Student: The target is a SWIM zinc finger family protein from Plasticicumulans sp., with this sequence: MSETLETLLTPMTLVRSTDRATLQRAQPYAEGDAITWLTVEPQRLEARVQGSRPQPYVVEFAVRNDELRRRCNCPMGNEGGFCKHLAAVALAWLAGRAAAGLTEGELPTIRRHLQSLPAAELVELLMQHAVEDQALRARLLR

The starting design is a 74-residue minibinder: VSAKEKRKILIKLITKAIYFFADDFDFVDFFAGFGDGGDGKSERNRKNREAMWAEFEKRLQYLIKMLAKMIEAA

Predicted complex (target, then binder):
């Protein structure tokens, strides 16, 4: 039917919209209790993000005309920028969606191997093997 | 490990994954720009870039799904 947040607000949206510094500043907001979810629907979400000011910022992601619209009323967001508050809400939402999509814990061997690797090596290993060789992807899921 | 702690770890790992993919994506997009001779090669470079974006999206979504599975199993 129409596009949804699930189809338009993806991890690649963050890759295209922002940079490392902004993501690093967003991370504590997403990890902590700074975000209050006001509305979460298939085509729209709205949240408050508590910063250092008494009044929280309001963040919205919405699908309009099959396009993703995003808004934050902080100074950077009012100028059209992809601020840390937008990034934080997106990260928290993506983490929640990833957790909701999980099945039973069936891959403890993969977990053990992945936990033994540095984060940089982990990403490189997965990129090199899983994307290039579907048979190796299946082995990693054992 | 509490659900709150699992969520913090997952957010941290997703953030790192997006950052590493952004570095690779910027490198590929930069290289595609160098291939532009200015005489219509821009369309070919866009098609190459779109194909690479689609591939990186698949890789990133797969990595995030696997990280979420790993965290939930902890």
């Amino acid at each position: 039917m129409s596009e949804t947040l699930e189809t338009l607000l993806t991890p690649m949206t963050l890759v295209r919209s922002t940079d490392r510094a902004t993501l690093q500043r967003a991370q504590p907001y997403a990890e902590g209790d700074a975000i209050t979810w006001l509305t979460v629907e298939p085509q729209r979400l709205e949240a408050r993000v508590q910063g250092s000011r008494p009044q929280p910022y309001v963040v919205e992601f919405a699908v309009r005309n099959d396009e993703l619209r995003r808004r934050c009323n902080c100074p950077m967001g009012n100028e059209g920028g992809f601020c840390k508050h937008l990034a934080a809400v997106a990260l928290a939402w993506l983490a929640g969606r990833a957790a909701a999509g999980l099945t039973e814990g069936e891959l403890p061997t993969i977990r053990r191997h992945l936990q033994s690797l540095p984060a940089a090596e982990l990403v490189e290993l997965l990129m090199q093997h899983a994307v290039e060789d579907q048979a190796l992807r299946a082995r990693l899921l054992r | 490990v509490s659900a709150k702690e699992k969520r913090k770890i997952l957010i941290k790992l997703i953030t790192k994954a997006i950052y590493f993919f952004a570095d690779d994506f910027d490198f590929v997009d930069f290289f595609a720009g160098f291939g532009d001779g200015g005489d219509g090669k821009s369309e070919r470079n866009r098609k190459n870039r779109e194909a690479m974006w689609a591939e990186f999206e698949k890789r990133l979504q797969y990595l995030i799904k696997m990280l979420a599975k790993m965290i939930e199993a902890a």

Which site are we discussing?

Tutor: A mostly helical surface formed by target residues between Thr10 and Asp33 and between Leu91 and Leu102. It mixes nonpolar side chains with charged ones. The binder has two helices and starts without a reliable predicted placement on the target. Every structure and binding effect here is computed, not measured. Each step is compared with the incumbent, the best design so far.

Student: What would you expect from K8Y+A74E?

Tutor: Expect weaker binding, likely. Binder Lys8, in the first helix, trades its charge for an aromatic ring, and the loop residue at the chain's end becomes acidic. Neither design docks convincingly, so contacts cannot explain the drop. The starting design remains the incumbent.

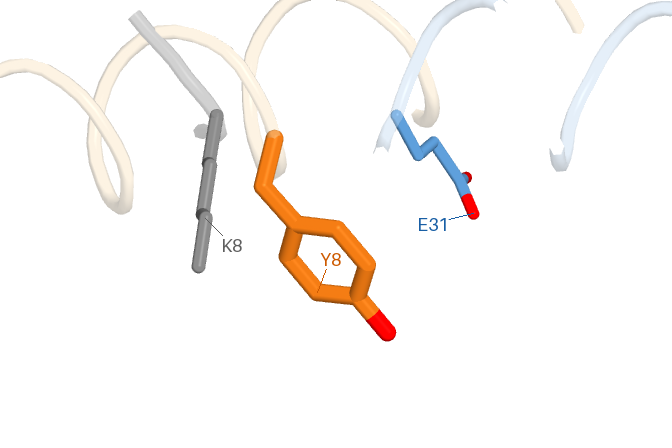
K8Y near target Glu31, with the old side chain gray, the new one orange and the target blue. Dashes in these pictures mark polar contacts in a single prediction; the discussion ignores those that don't recur across predictions.

Student: Evaluate Q61E+K69R: better binder, worse, or equivalent?

Tutor: Equivalent, by prediction. In the second helix, one replacement adds a negative charge and the other preserves a positive one. The placement stays uncertain, and neither is kept.

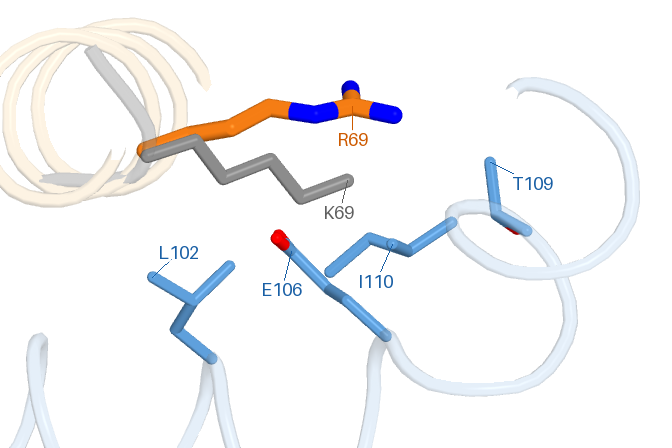
K69R with target Leu102, Glu106, Thr109 and Ile110, the old binder laid onto the new pose.

Student: Weaker or stronger with I11F+Y19F+F25L?

Tutor: Weaker, the prediction says, so all are dropped. The binder's first helix gains a ring at 11, loses a hydroxyl at 19 and loses a ring at 25. There are no dependable contacts to show which matters.

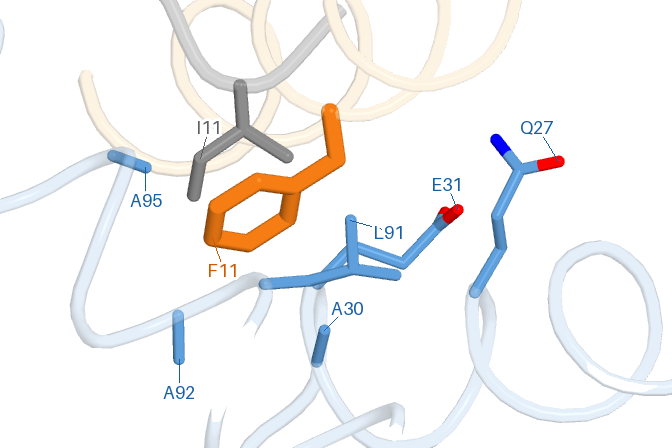
I11F among target Gln27, Ala30, Glu31, Leu91, Ala92 and Ala95.

Student: Would R7F+Q61W bind any differently from the incumbent?

Tutor: No, essentially no differently as modelled. Each helix exchanges a polar side chain for a large aromatic one, but the added nonpolar surface brings no settled interface. The incumbent stays.

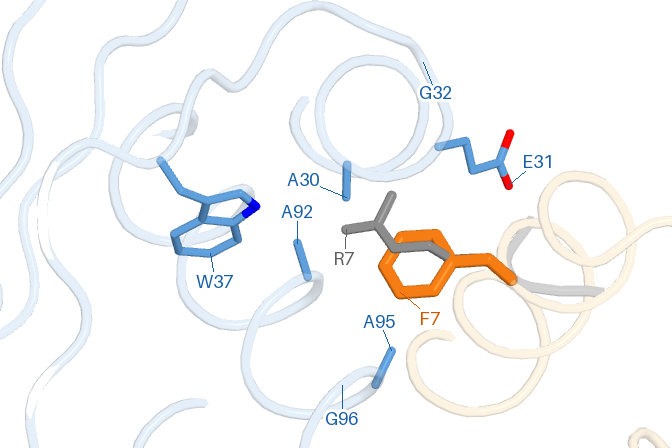
R7F with target Ala30, Glu31, Gly32, Trp37, Ala92, Ala95 and Gly96.

Student: Is F20M+F56V an upgrade?

Tutor: No, it's a predicted sideways move and is not adopted. Each helix gives up a phenylalanine for a smaller nonpolar residue, and the docking remains unresolved.

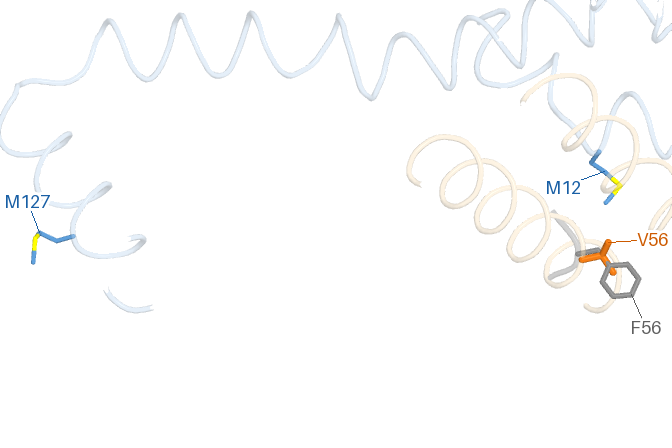
F56V with target Met12 and Met127.

Student: Help me understand how I11L+F25Y affects recognition of the target.

Tutor: Recognition is predicted to suffer. These are modest changes to the first helix, a shifted branch and an added hydroxyl. Without a trustworthy pose the cause is unclear, and both are discarded.

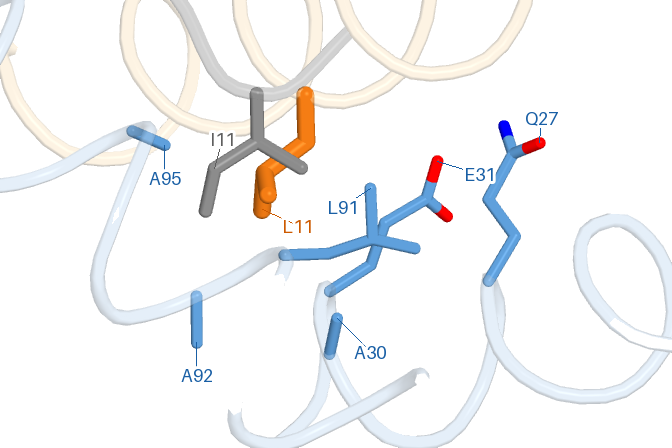
I11L beside target Gln27, Ala30, Glu31, Leu91, Ala92 and Ala95.

Student: What should I expect from K8L+F56D?

Tutor: Probably weaker binding, so the incumbent stands. Aspartate favors helices less than phenylalanine does and is costly to bury, which might hurt at 56 in the second helix. That is only an inference, since the first helix also loses a lysine and no clear pose emerges.

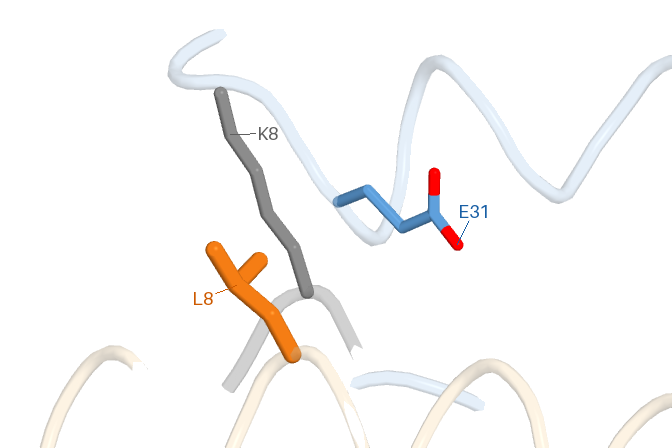
K8L near target Glu31.

Student: How would you evaluate R7N+F20K+L60A?

Tutor: A worse binder, computationally. The first helix has a charge removed at 7 and added at 20, while the second loses bulk at 60. Again there is no credible interface to interpret, and we keep the starting design.

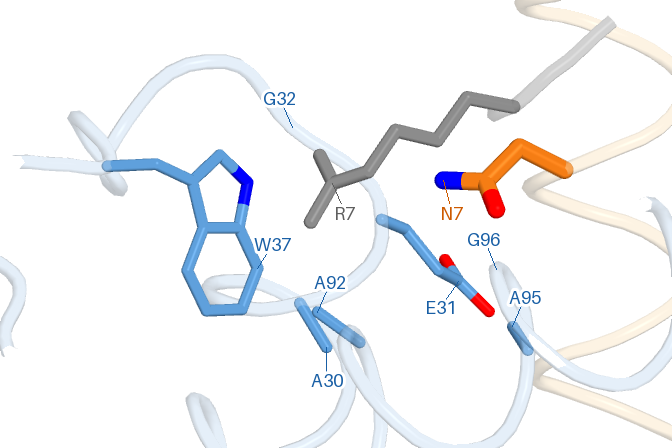
R7N with target Ala30, Glu31, Gly32, Trp37, Ala92, Ala95 and Gly96.

Student: Weaker or stronger with I18L+Y19K+A32F?

Tutor: Stronger in the prediction, and this becomes the incumbent. The binder now has a defined pose. In its first helix, Leu18 rests against target Pro11, Leu14 and Val15, a nonpolar patch well suited to leucine. Binder Lys19 lies along target Arg20, Leu23 and Gln24 and hydrogen-bonds to Gln24, though its charge sits close to the like charge of Arg20. Binder Phe32 makes no consistent contact. The first two look like the direct contributors, but no variant separates the three.

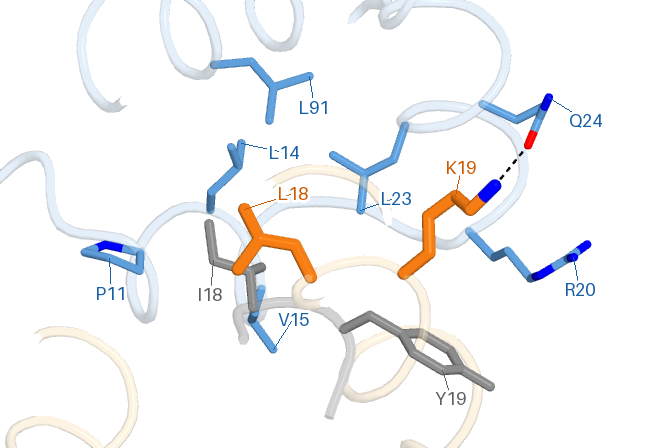
I18L and Y19K with target Pro11, Leu14, Val15, Arg20, Leu23, Gln24 and Leu91.

Student: Would E57N+Q61E change the binding?

Tutor: Yes, it is predicted to bind more strongly, and both are carried forward. In the second helix, binder Glu57 already hydrogen-bonded to target Thr10 and touched Met12. Asn57 keeps those contacts, fits against Thr10 and adds a hydrogen bond to the Met12 backbone, plausibly because an amide can donate as well as accept. Binder Glu61 retains glutamine's contact with target Pro11 and adds a salt bridge to Arg97.

Elsewhere, binder Asp23 gains a hydrogen bond to the target's Arg20 backbone while nearing the negative Asp19, and binder Arg7 loses its bond to the target's Gly32 backbone. Q61E brought no predicted gain alongside K69R, so its value may depend on an established pose or on Asn57.

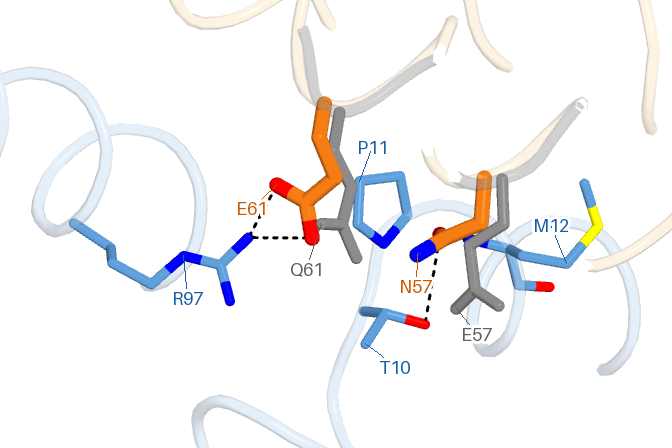
E57N and Q61E with target Thr10, Pro11, Met12 and Arg97.

Student: Is D23K+E61V+E72D an upgrade?

Tutor: No, it's a large predicted downgrade, and all three are rejected. The defined pose disappears. Binder Asp23 had a salt bridge to target Arg20, which lysine would be expected to repel. Valine at 61 cannot maintain the bridge to target Arg97. Binder Glu72 only grazed target Leu102, so shortening it seems less important. Removing two charge pairs together is a plausible cause, though their shares are unknown.

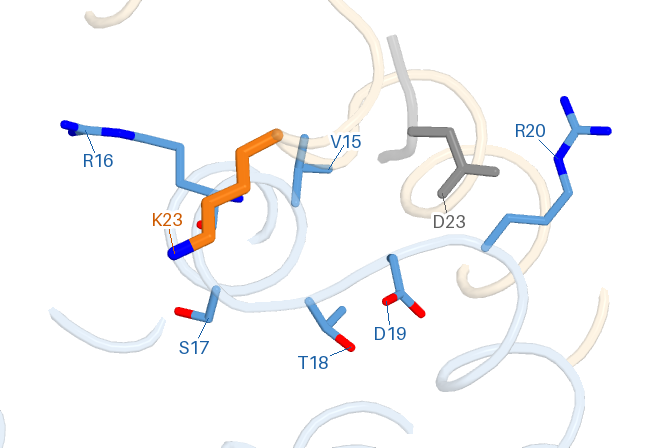
D23K with target Val15 through Arg20, the variant laid onto the earlier design's pose.

Student: How does A22V+F56M affect recognition?

Tutor: Modelled recognition improves, giving a new incumbent. Binder Ala22, in the first helix, touched target Asp19; valine also reaches Val15, extending the nonpolar contact. In the second helix, Met56 meets target Met12 just as phenylalanine did, perhaps with a more adaptable fit. Binder Asp23 also moves away from the like-charged target Asp19, giving up its backbone bond and close fit with Arg20 but keeping the salt bridge. Either replacement could account for the gain.

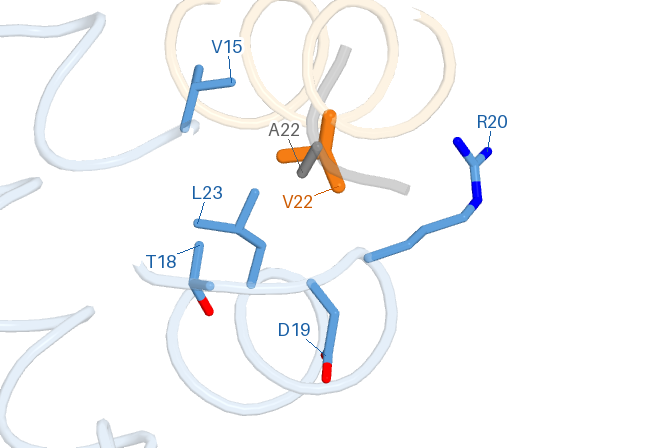
A22V with target Val15, Thr18, Asp19, Arg20 and Leu23.

Student: What would you expect from F25W+W53I+L60A?

Tutor: Expect stronger binding, probably, and all three join the incumbent. Binder Trp25 covers the same target residues as phenylalanine did, Met12, Val15 and Arg16, with a broader ring. In the second helix, positions 53 and 60 both shrink and let go of target Met12, with Ile53 still against Arg16 and Ala60 still against Pro11. One reading is that they make room for the tryptophan. That could be why L60A is tolerated here although it belonged to a losing set earlier.

Meanwhile, binder Arg7 gains a hydrogen bond to the target's Glu31 backbone, and binder Lys19 settles against Gln24 with its charge farther from Arg20.

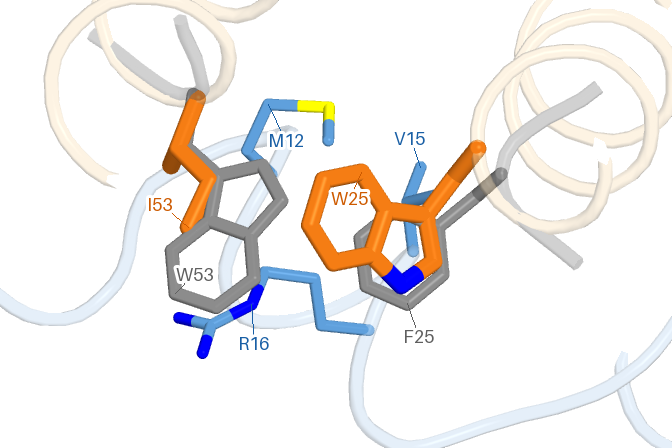
F25W and W53I with target Met12, Val15 and Arg16.

Student: Evaluate N57W+A68I: better, worse, or equivalent?

Tutor: A far worse binder by prediction, with no reliable pose left, so the incumbent holds. Both replacements enlarge second-helix residues. Tryptophan is unlikely to reproduce the hydrogen bonds from binder Asn57 to target Thr10 and the Met12 backbone. Binder Ala68 sat against target Ala98 and Leu102, where isoleucine may be too bulky. Either or both could be responsible.

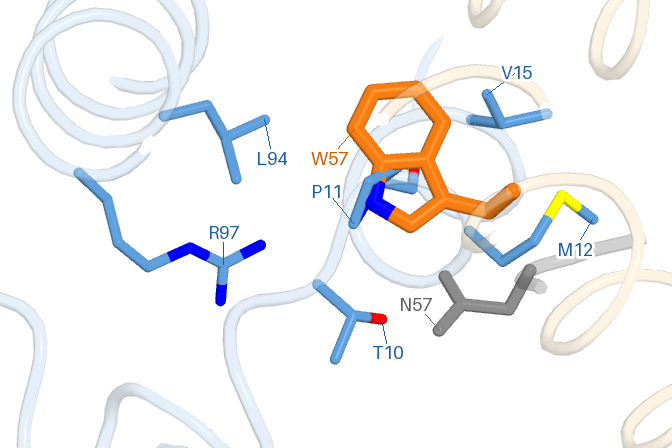
N57W with target Thr10, Pro11, Met12, Val15, Leu94 and Arg97, the variant laid onto the earlier design's pose.

Student: Weaker or stronger with R7Y+K19S+K69S?

Tutor: Neither, as computed, and they are not kept. Binder Arg7 hydrogen-bonded to the backbone of target Ala30 and Glu31; tyrosine keeps the first bond and leans against Glu31, which binder Lys12 now also contacts. Ser19 retains only target Arg20 of lysine's partners, and Ser69 just brushes target Leu102. Binder Leu18 loses target Leu14, and binder Glu61 loses its bridge to Arg97. The new contacts may offset the losses, or the lost ones may matter little.

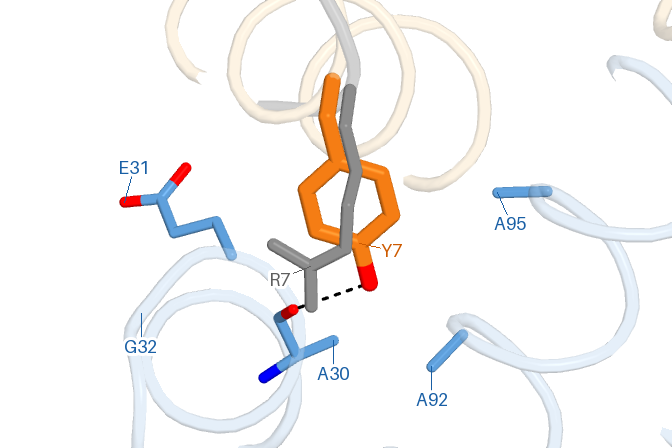
R7Y with target Ala30, Glu31, Gly32, Ala92 and Ala95.

Student: Would R7V+K12A bind any differently from the incumbent?

Tutor: Yes, far more weakly in the prediction, so both are rejected. In the first helix, valine's side chain cannot make arginine's hydrogen bonds to target Ala30 and Glu31, and only skims Ala99. Position 12 has marginal contact with target Gln27 and Glu31 both before and after. Binder Ile11 gains contact with target Ala92, while binder Glu61 loses its salt bridge.

That bridge also vanished in the previous step without a net penalty, so I suspect position 7, where tyrosine preserved one backbone bond. Still, losing the lysine's charge near target Glu31 may contribute.

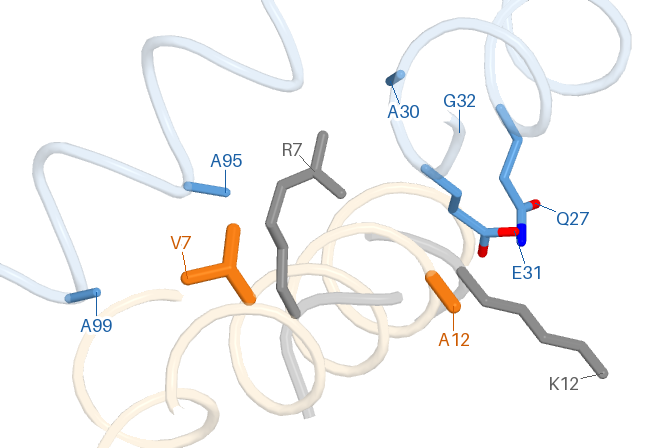
R7V and K12A with target Gln27, Ala30, Glu31, Gly32, Ala95 and Ala99.

Student: Which design comes out best overall?

Tutor: The one carrying I18L+Y19K+A32F, E57N+Q61E, A22V+F56M and F25W+W53I+L60A. It has a confident modelled interface and is predicted to bind far better than the start: VSAKEKRKILIKLITKALKFFVDDWDFVDFFFGFGDGGDGKSERNRKNREAMIAEMNKRAEYLIKMLAKMIEAA

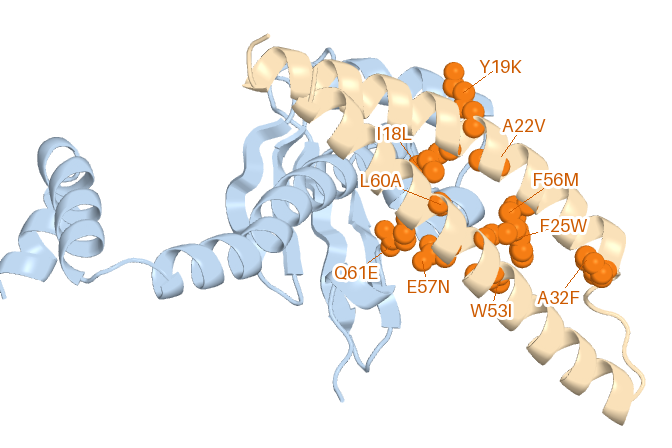
The whole final complex, target pale blue and binder pale orange, with side chains that differ from the start as orange spheres.

Student: So what does this target want from a binder?

Tutor: The predictions favor nonpolar side chains around target Pro11, Met12, Leu14 and Val15. The binder supplies Leu18, Phe21, Val22 and Trp25 from its first helix and Met56, Ala60 and Ile64 from its second, with Ile53 against target Arg16. Binder Leu10, Ile11 and Ile14 cover target Ala95, and the small Ala68 fits against Ala98 and Leu102.

Around these, they favor a long hydrogen-bond donor at binder position 7 for the target backbone at Ala30, and a compact amide at 57 for Thr10 and the Met12 backbone. Charges are paired: binder Asp23 with target Arg20, binder Lys4 with target Asp33 and, apparently less essential, binder Glu61 with target Arg97. The lysines at 19 and 69 seem more replaceable.

They argue against a positive charge at 23, bulk at 57 or 68, and a short nonpolar residue at 7. Each of those comes from a step with several replacements, so the warning is firmest for the combinations tried.